Researcher: The target is tyrosine phosphatase-like protein N2 from Microplitis demolitor bracovirus: MQGPMKNTVADFWKVVWQQHSHVIVMLTKIKEGGNEKCHQYWCPYEDNLLVTEEYTIKTLRVTVRPNYIRTFLEITDKTTQRSRKITHFQCLHWPEHSMPSDLAWFIDFIKMTNRVRKAVHEDILGRFQRVF

The starting antibody Fv, numbered sequentially along each chain, is: VH: QITLKESGPTLVKPTQTLTLTCTFSGFSLDEFNVSISWIRQPPGKALEWLALIWAADAKANNPSLKSRLTVTKDTSKNQVVLTMTNMDPVDTATYYCARDRWLRGMDYWGQGTLVTVSS VL: DIQMTQSPSSLSTSVGDRVTITCRASQGIYYNLAWYQQKPGKAPKLLIYEASKLQSGVASRFSGSGSGTDFTFTISSLQPEDVATYFCQQGVRLPLTFGQGTKLEIK

The two are predicted to dock like this:
Amino acid sequence: MQGPMKNTVADFWKVVWQQHSHVIVMLTKIKEGGNEKCHQYWCPYEDNLLVTEEYTIKTLRVTVRPNYIRTFLEITDKTTQRSRKITHFQCLHWPEHSMPSDLAWFIDFIKMTNRVRKAVHEDILGRFQRVF
Amino acid sequence: QITLKESGPTLVKPTQTLTLTCTFSGFSLDEFNVSISWIRQPPGKALEWLALIWAADAKANNPSLKSRLTVTKDTSKNQVVLTMTNMDPVDTATYYCARDRWLRGMDYWGQGTLVTVSS
Amino acid sequence: DIQMTQSPSSLSTSVGDRVTITCRASQGIYYNLAWYQQKPGKAPKLLIYEASKLQSGVASRFSGSGSGTDFTFTISSLQPEDVATYFCQQGVRLPLTFGQGTKLEIK
């Protein structure tokens, strides 16, 4: 999932909420001195918030690894006070050259993010027995 | 080219409110992974982080200073403003603003401004 | 708050010598450690970020290592211009915190 532009941060979180998203995977390009089009759409520091018109996004825990950062977020709908957990993965190393070790770790990273997405989905289904 | 510069009074009296402005150029707070931090250093002592502010009005203050600190921004002017209430002689320090890249550290600093708090 | 403790608080050594400064965090900070150089009357200058990555434009004699709670900063061959105070800083939890500094002098 690509990150939002400045004027779309609120819309990004609205889509995340409406789609019941549980995992965000952010691919980051290394860019020397250049401008990136993605705005900061979450607070990188634990126990701090980003506030949009409709939602608050709290950073619960940050785990830093050599090739990625995993952040546990909590999005809260301001009106209903309902909350959901979201796992955010920021890729720090993008394989720009086809070195076998770079590709292998990236494939393992994608597998890990998919396992987290599947586990969250199955847990939600196991807790909710409702008519859709 | 990236620059930051602190401006404001260099002498304040105890109990007064200090207002410092950081004017920066060569980057935008709208850029990913960019914030402005305020740091102070009493003469001969360690650096102390005070506050930061980044895109989407996200900000944080050092809790050891309780609610004395307010940080705001004016993106149209490339400025960040620090307000610190109830100044005391122990708050005498050089005050810096710096570009904070989170995990990549504070890579550009202003030259600093010495603020003396005395009667 | 995460306390950052540097050792030694000061040291004096000769040009060409290897210099080692340590920094210990009171809690695990992964690789989120930066090293700064500060000369008298000047703002700090970033040397090392993420424990071991050299900032652009910084001489290769500077290096860093470590993870978790124990970190090391090294100058492989001390130069006269390296006389300064050196600080570590953690960037994982607020408040951001600095070590008390290590003053480096030449004999």

Modeller: Every structure and outcome here comes from a computational prediction, and none from an assay.

Researcher: What does heavy Phe32Ser + heavy Leu103Met + light Tyr30Ile do?

Modeller: It scores far below the starting design, which remains the incumbent. Originally, heavy Phe32 nestles among target Met26, Glu36, Cys38, Gln40 and Trp42, while heavy Leu103 and light Tyr30 both meet target Val64. The variant cannot be placed reliably. Losing aromatic packing is a plausible cause, but no single substitution can be blamed.

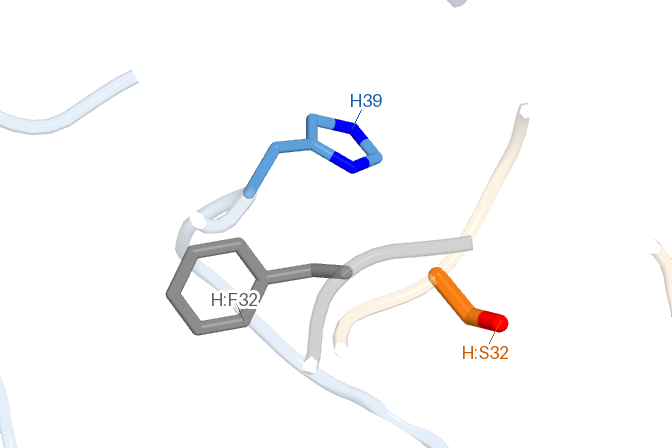
Heavy Phe32Ser near target His39, with the old binder overlaid on the new pose, the old side chain gray, the new one orange and the target blue. In every panel, a dashed line is a polar contact in that particular model; the text goes by what most predictions agree on, which may be fewer bonds.

Researcher: How about heavy Trp54Ser + light Tyr31Phe?

Modeller: It ties with the incumbent and is not kept. Serine gives up heavy Trp54's contacts with target Gln40, Cys43, Pro44 and Tyr45. Light Phe31 covers target Val64 and Arg65 as well as the original Pro66, so the gain may offset the loss.

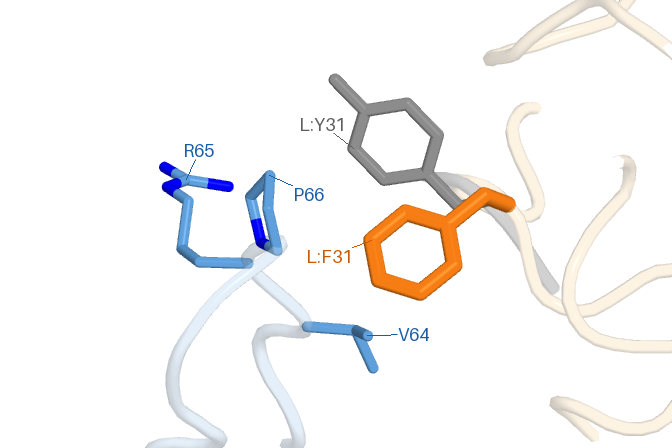
Light Tyr31Phe beside target Val64, Arg65 and Pro66.

Researcher: And heavy Trp54Met + heavy Leu103Phe?

Modeller: The calculation has no real preference, so the incumbent stays. Methionine retains the tryptophan's partners except target Tyr45. In CDR-H3, heavy Phe103 trades target Val64 for Ile30 and Leu92, apparently redistributing hydrophobic contact without net benefit.

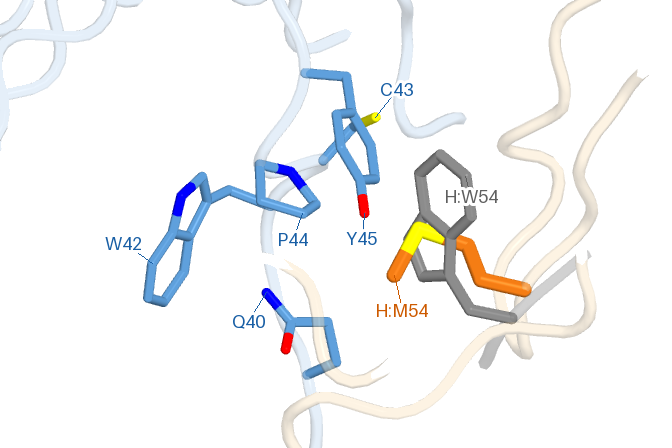
Heavy Trp54Met with target Gln40, Cys43, Pro44 and Tyr45.

Researcher: What happens with heavy Phe32Ile + heavy Ala56Trp?

Modeller: It scores about level and is set aside. Isoleucine preserves most of the ring's contacts, and its backbone hydrogen-bonds to that of target Cys38, suggesting that another hydrophobic side chain can serve here. Heavy Trp56 reaches beyond target Leu50 to Val9, His39 and Thr52, while heavy Asp30 loses its salt bridge to target Lys6.

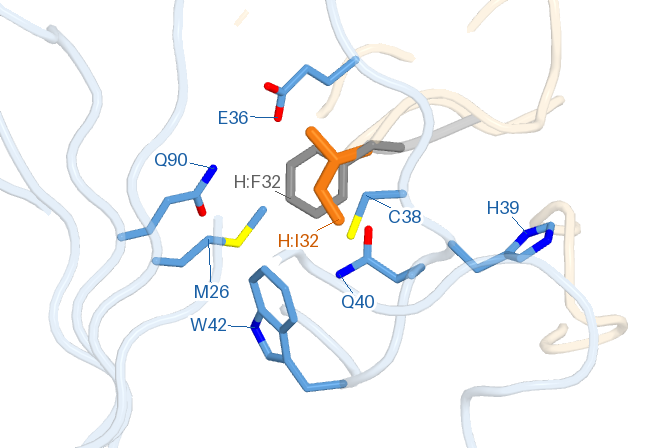
Heavy Phe32Ile among target Met26, Cys38, Gln40 and Trp42.

Researcher: What about heavy Ala56Asn + light Asn32Val?

Modeller: This is a better predicted binder and becomes the incumbent. In CDR-H2, heavy Asn56 stays against target Leu50 and adds a hydrogen bond to the target Gln40 backbone. In CDR-L1, valine rests against target Val64, which asparagine only grazes, pairing two nonpolar side chains. Either change could outweigh the loss of heavy Asp30's salt bridge.

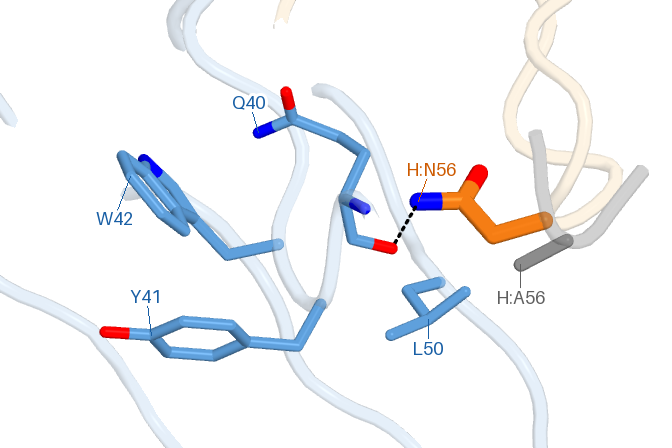
Heavy Ala56Asn near target Gln40 and Leu50.

Researcher: How does heavy Leu103Trp fare?

Modeller: It is computed to be neutral and is not adopted. Leucine here touches target Ile69, and tryptophan adds Pro44, Val62 and Val64. However, heavy Asn33 loses its backbone hydrogen bond to target Gln40 and heavy Trp54 leaves target Pro44, possibly cancelling the benefit.

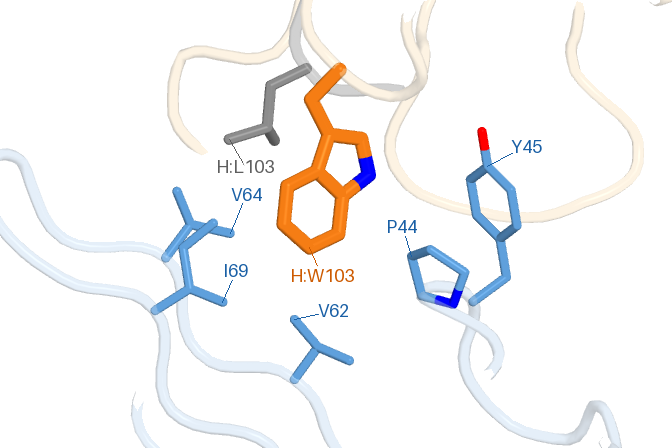
Heavy Leu103Trp with target Pro44, Val62, Val64 and Ile69.

Researcher: And heavy Trp54Tyr + heavy Ala58Ser?

Modeller: The calculation favors this pair, and both carry forward. Tyrosine meets target Gln40, Pro44 and Tyr45 just as tryptophan does, and serine, like alanine, touches target Cys43. These unchanged contacts do not explain the gain.

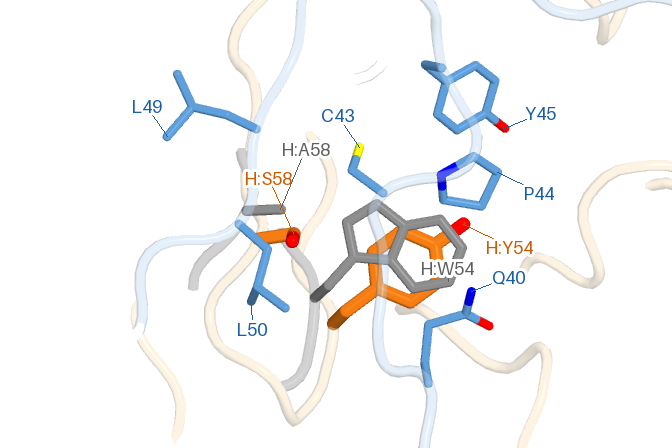
Heavy Trp54Tyr + heavy Ala58Ser beside target Gln40, Cys43, Pro44 and Tyr45.

Researcher: What comes of heavy Tyr54Trp + heavy Trp102Tyr?

Modeller: It scores alongside the incumbent, which stays. Heavy position 54 keeps its partners. Heavy Tyr102 gives up target Ile69 but hydrogen-bonds to the target Pro44 backbone. Elsewhere, new hydrogen bonds come with a potentially repulsive approach of heavy Glu31 to target Glu36.

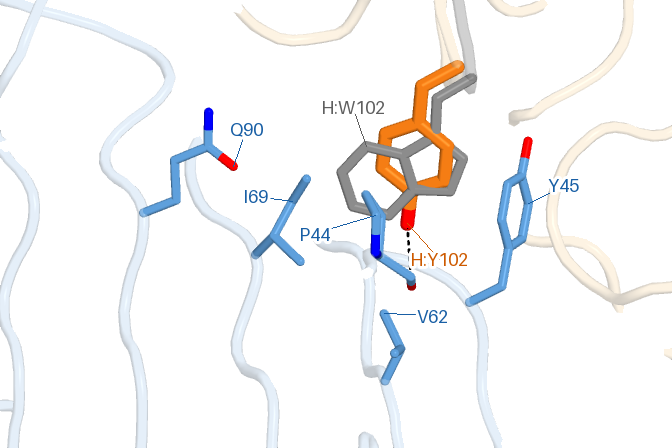
Heavy Trp102Tyr near target Pro44, Tyr45 and Ile69.

Researcher: What does heavy Trp102Phe do alone?

Modeller: It scores slightly above the incumbent and replaces it. The smaller ring holds target Pro44 and Tyr45 while releasing Ile69, and neighboring heavy Leu103 gains target Val64. Less bulk may let this loop settle a little better.

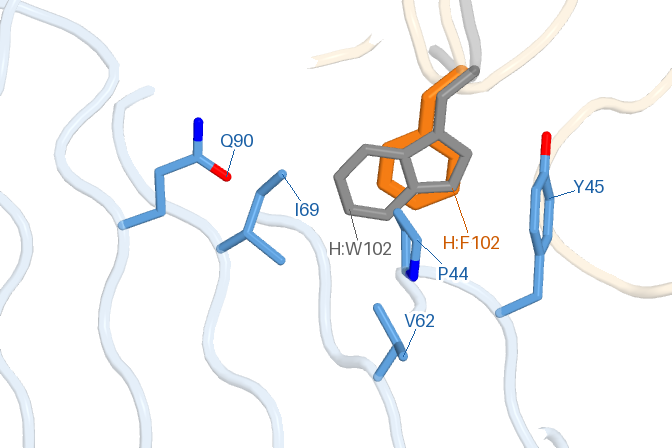
Heavy Trp102Phe with target Pro44, Tyr45 and Ile69.

Researcher: How about heavy Asp100Ile + heavy Phe102Met?

Modeller: Predicted binding hardly moves, so neither is kept. Heavy position 100 only brushes target Tyr45 either way. Methionine preserves the contacts with target Pro44 and Tyr45, suggesting that this patch accepts a nonpolar side chain without a ring.

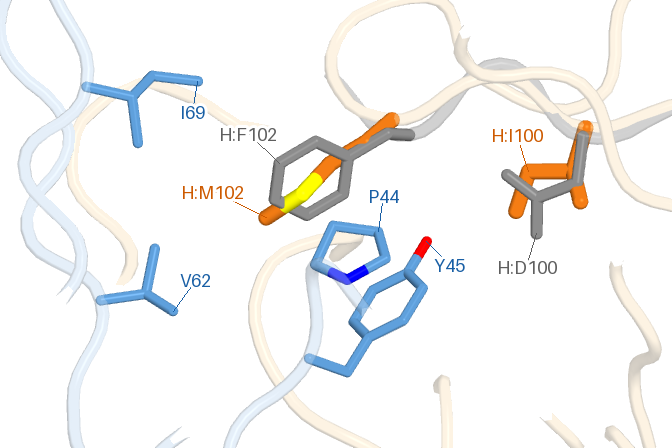
Heavy Asp100Ile + heavy Phe102Met near target Pro44 and Tyr45.

Researcher: And heavy Ala55Ser?

Modeller: The calculation is indifferent, and alanine stays. Alanine has no stable partner, and serine only skims target Lys6 and His39. Heavy Asn56 gains a hydrogen bond to the target Trp42 backbone while heavy Asp30 loses one to target His39, perhaps an even trade.

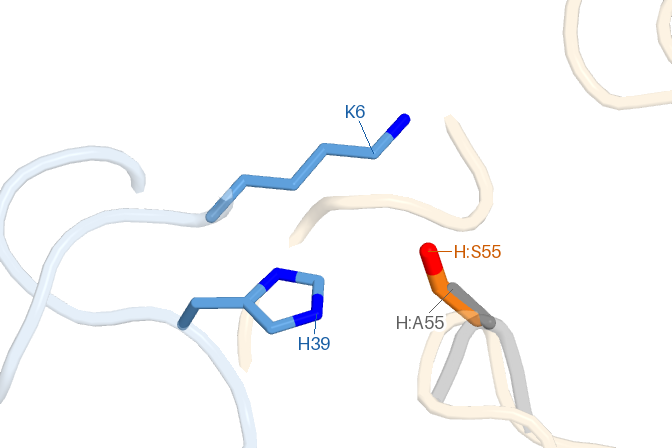
Heavy Ala55Ser beside target Lys6 and His39.

Researcher: Where does heavy Phe32Ile + heavy Ser58Phe land?

Modeller: It scores level, leaving the incumbent in place. Isoleucine again occupies the site around target Met26 and Trp42, with a backbone hydrogen bond to target Cys38. Heavy Phe58 keeps target Cys43 and adds Asn48, but lacks the hydroxyl that now links serine to the target Leu49 backbone.

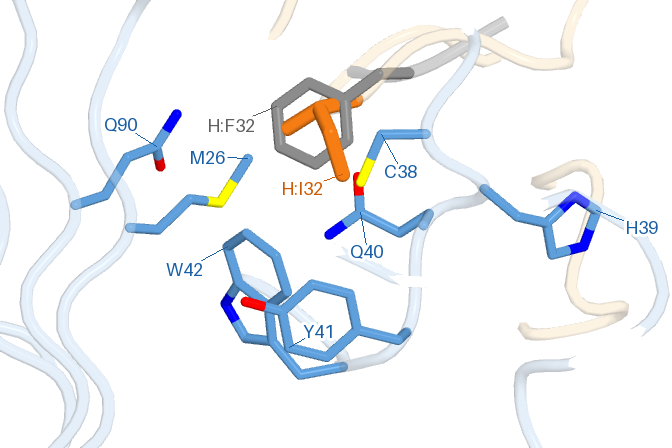
Heavy Phe32Ile among target Met26, Cys38, Gln40, Tyr41 and Trp42.

Researcher: What about heavy Ser58Ala?

Modeller: This is an equivalent predicted binder, so serine remains. Alanine still touches target Cys43 but loses the hydrogen bond to target Leu49. That bond may be worth little, or new CDR-H1 contacts with target Asn35 may compensate.

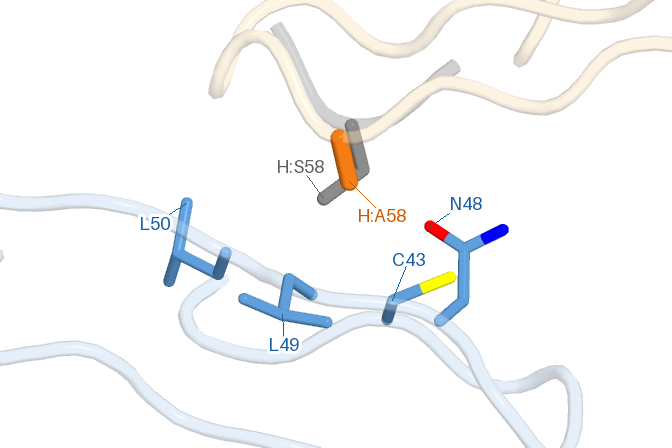
Heavy Ser58Ala with target Cys43, Asn48, Leu49 and Leu50.

Researcher: How does heavy Phe32Ser + heavy Ala55His + light Tyr31Trp fare?

Modeller: It is strongly disfavored by the calculation and dropped. It removes heavy Phe32's ring and replaces light Tyr31, which lies along target Val64, Arg65 and Pro66. The new arrangement is too uncertain to read contacts from. Both designs containing heavy Phe32Ser fall steeply, which casts suspicion on that small polar residue, though neither isolates it.

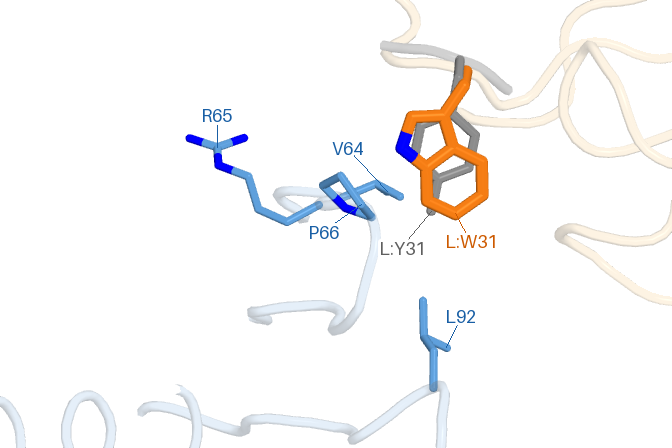
Light Tyr31Trp near target Val64, Arg65 and Pro66.

Researcher: And heavy Phe102Trp + light Val32Thr + light Leu33Val?

Modeller: That is a poorer predicted binder, and the incumbent holds. Tryptophan regains target Ile69 as heavy Leu103 loses it. Threonine still meets target Val64 but brings a hydroxyl to a nonpolar partner, and light position 33 has no lasting contact either way. Tryptophan's slight disadvantage in the earlier single comparison may explain part of the drop.

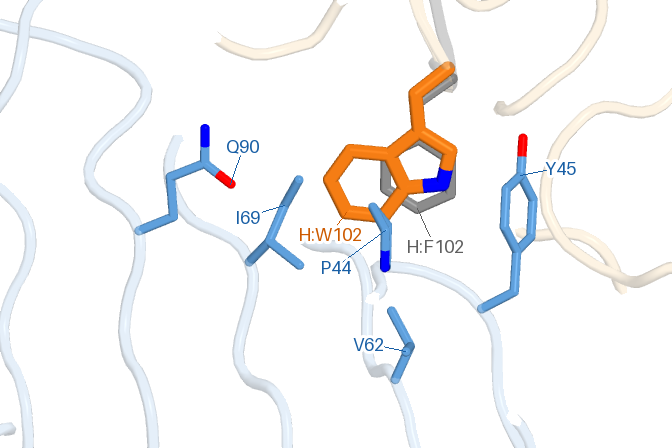
Heavy Phe102Trp beside target Pro44, Tyr45 and Ile69.

Researcher: What does heavy Asn33Gly + heavy Asn56Ala + light Leu96Phe give?

Modeller: It is computed to be favorable and becomes the incumbent. Glycine retains the backbone hydrogen bond to target Gln40, and light Phe96 takes over leucine's contact with target Tyr45. Heavy Ala56 surrenders asparagine's hydrogen bond, but heavy Asp57 now pairs its backbone with that of target Val51, and heavy Arg101 forms a salt bridge with target Glu32. Smaller side chains may let the loops reseat, although the individual contributions cannot be separated.

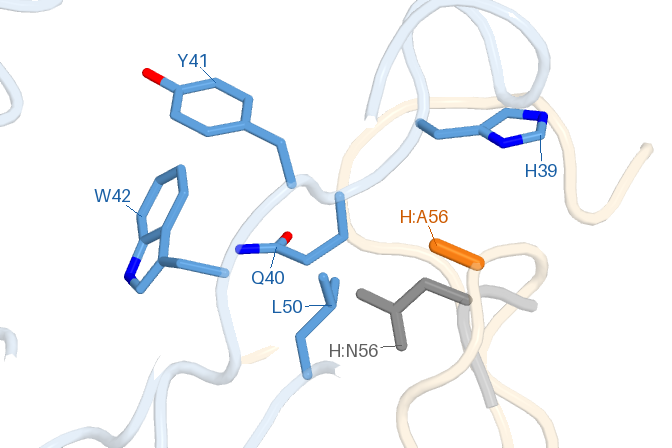
Heavy Asn56Ala near target His39, Gln40 and Leu50.

Researcher: Which design is best overall?

Modeller: That incumbent, which scores far above the start and has a confidently predicted interface. It carries heavy Asn33Gly + heavy Trp54Tyr + heavy Ala58Ser + heavy Trp102Phe + light Asn32Val + light Leu96Phe.

Its sequence is: VH: QITLKESGPTLVKPTQTLTLTCTFSGFSLDEFGVSISWIRQPPGKALEWLALIYAADSKANNPSLKSRLTVTKDTSKNQVVLTMTNMDPVDTATYYCARDRFLRGMDYWGQGTLVTVSS VL: DIQMTQSPSSLSTSVGDRVTITCRASQGIYYVLAWYQQKPGKAPKLLIYEASKLQSGVASRFSGSGSGTDFTFTISSLQPEDVATYFCQQGVRLPFTFGQGTKLEIK

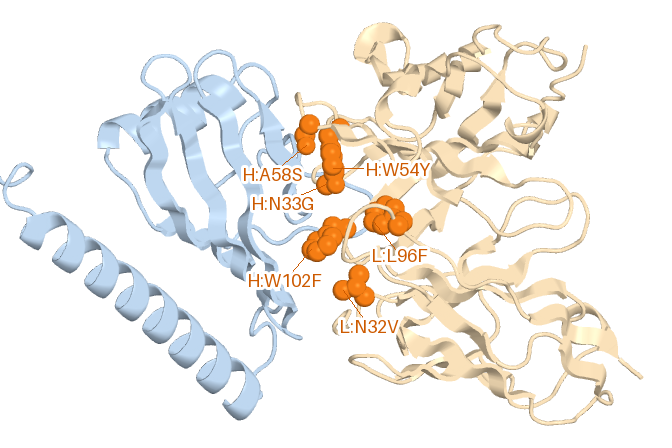
The final complex, with the target pale blue, the binder pale orange and side chains that differ from the start as orange spheres.

Researcher: So what does this target want from a binder?

Modeller: The predictions favor hydrophobic coverage of neighboring patches. At heavy position 32, phenylalanine fills the site around target Met26, Cys38 and Trp42, and isoleucine appears tolerated. Target Pro44 and Tyr45 take heavy Tyr54 and heavy Phe102, the latter slightly preferred to tryptophan, with light Leu94 and Phe96 also against target Tyr45. Target Val64 is covered by nonpolar and aromatic side chains: heavy Leu103 and light Tyr30, Tyr31 and Val32.

Around these patches, the favored design forms backbone hydrogen bonds with target Cys38, Gln40 and Val51, and has small residues at heavy positions 33 and 56. Arginines meet the acidic edges: heavy Arg101 and Arg104 at target Glu32, and light Arg93 at target Glu46 and Asp47.

The combined substitutions argue for avoiding serine at heavy position 32 and, more tentatively, polar residues at light position 32. Bulk added simply for more contact is also unpromising, since designs with large aromatic residues at heavy positions 56, 58 or 103 show no gain in predicted binding.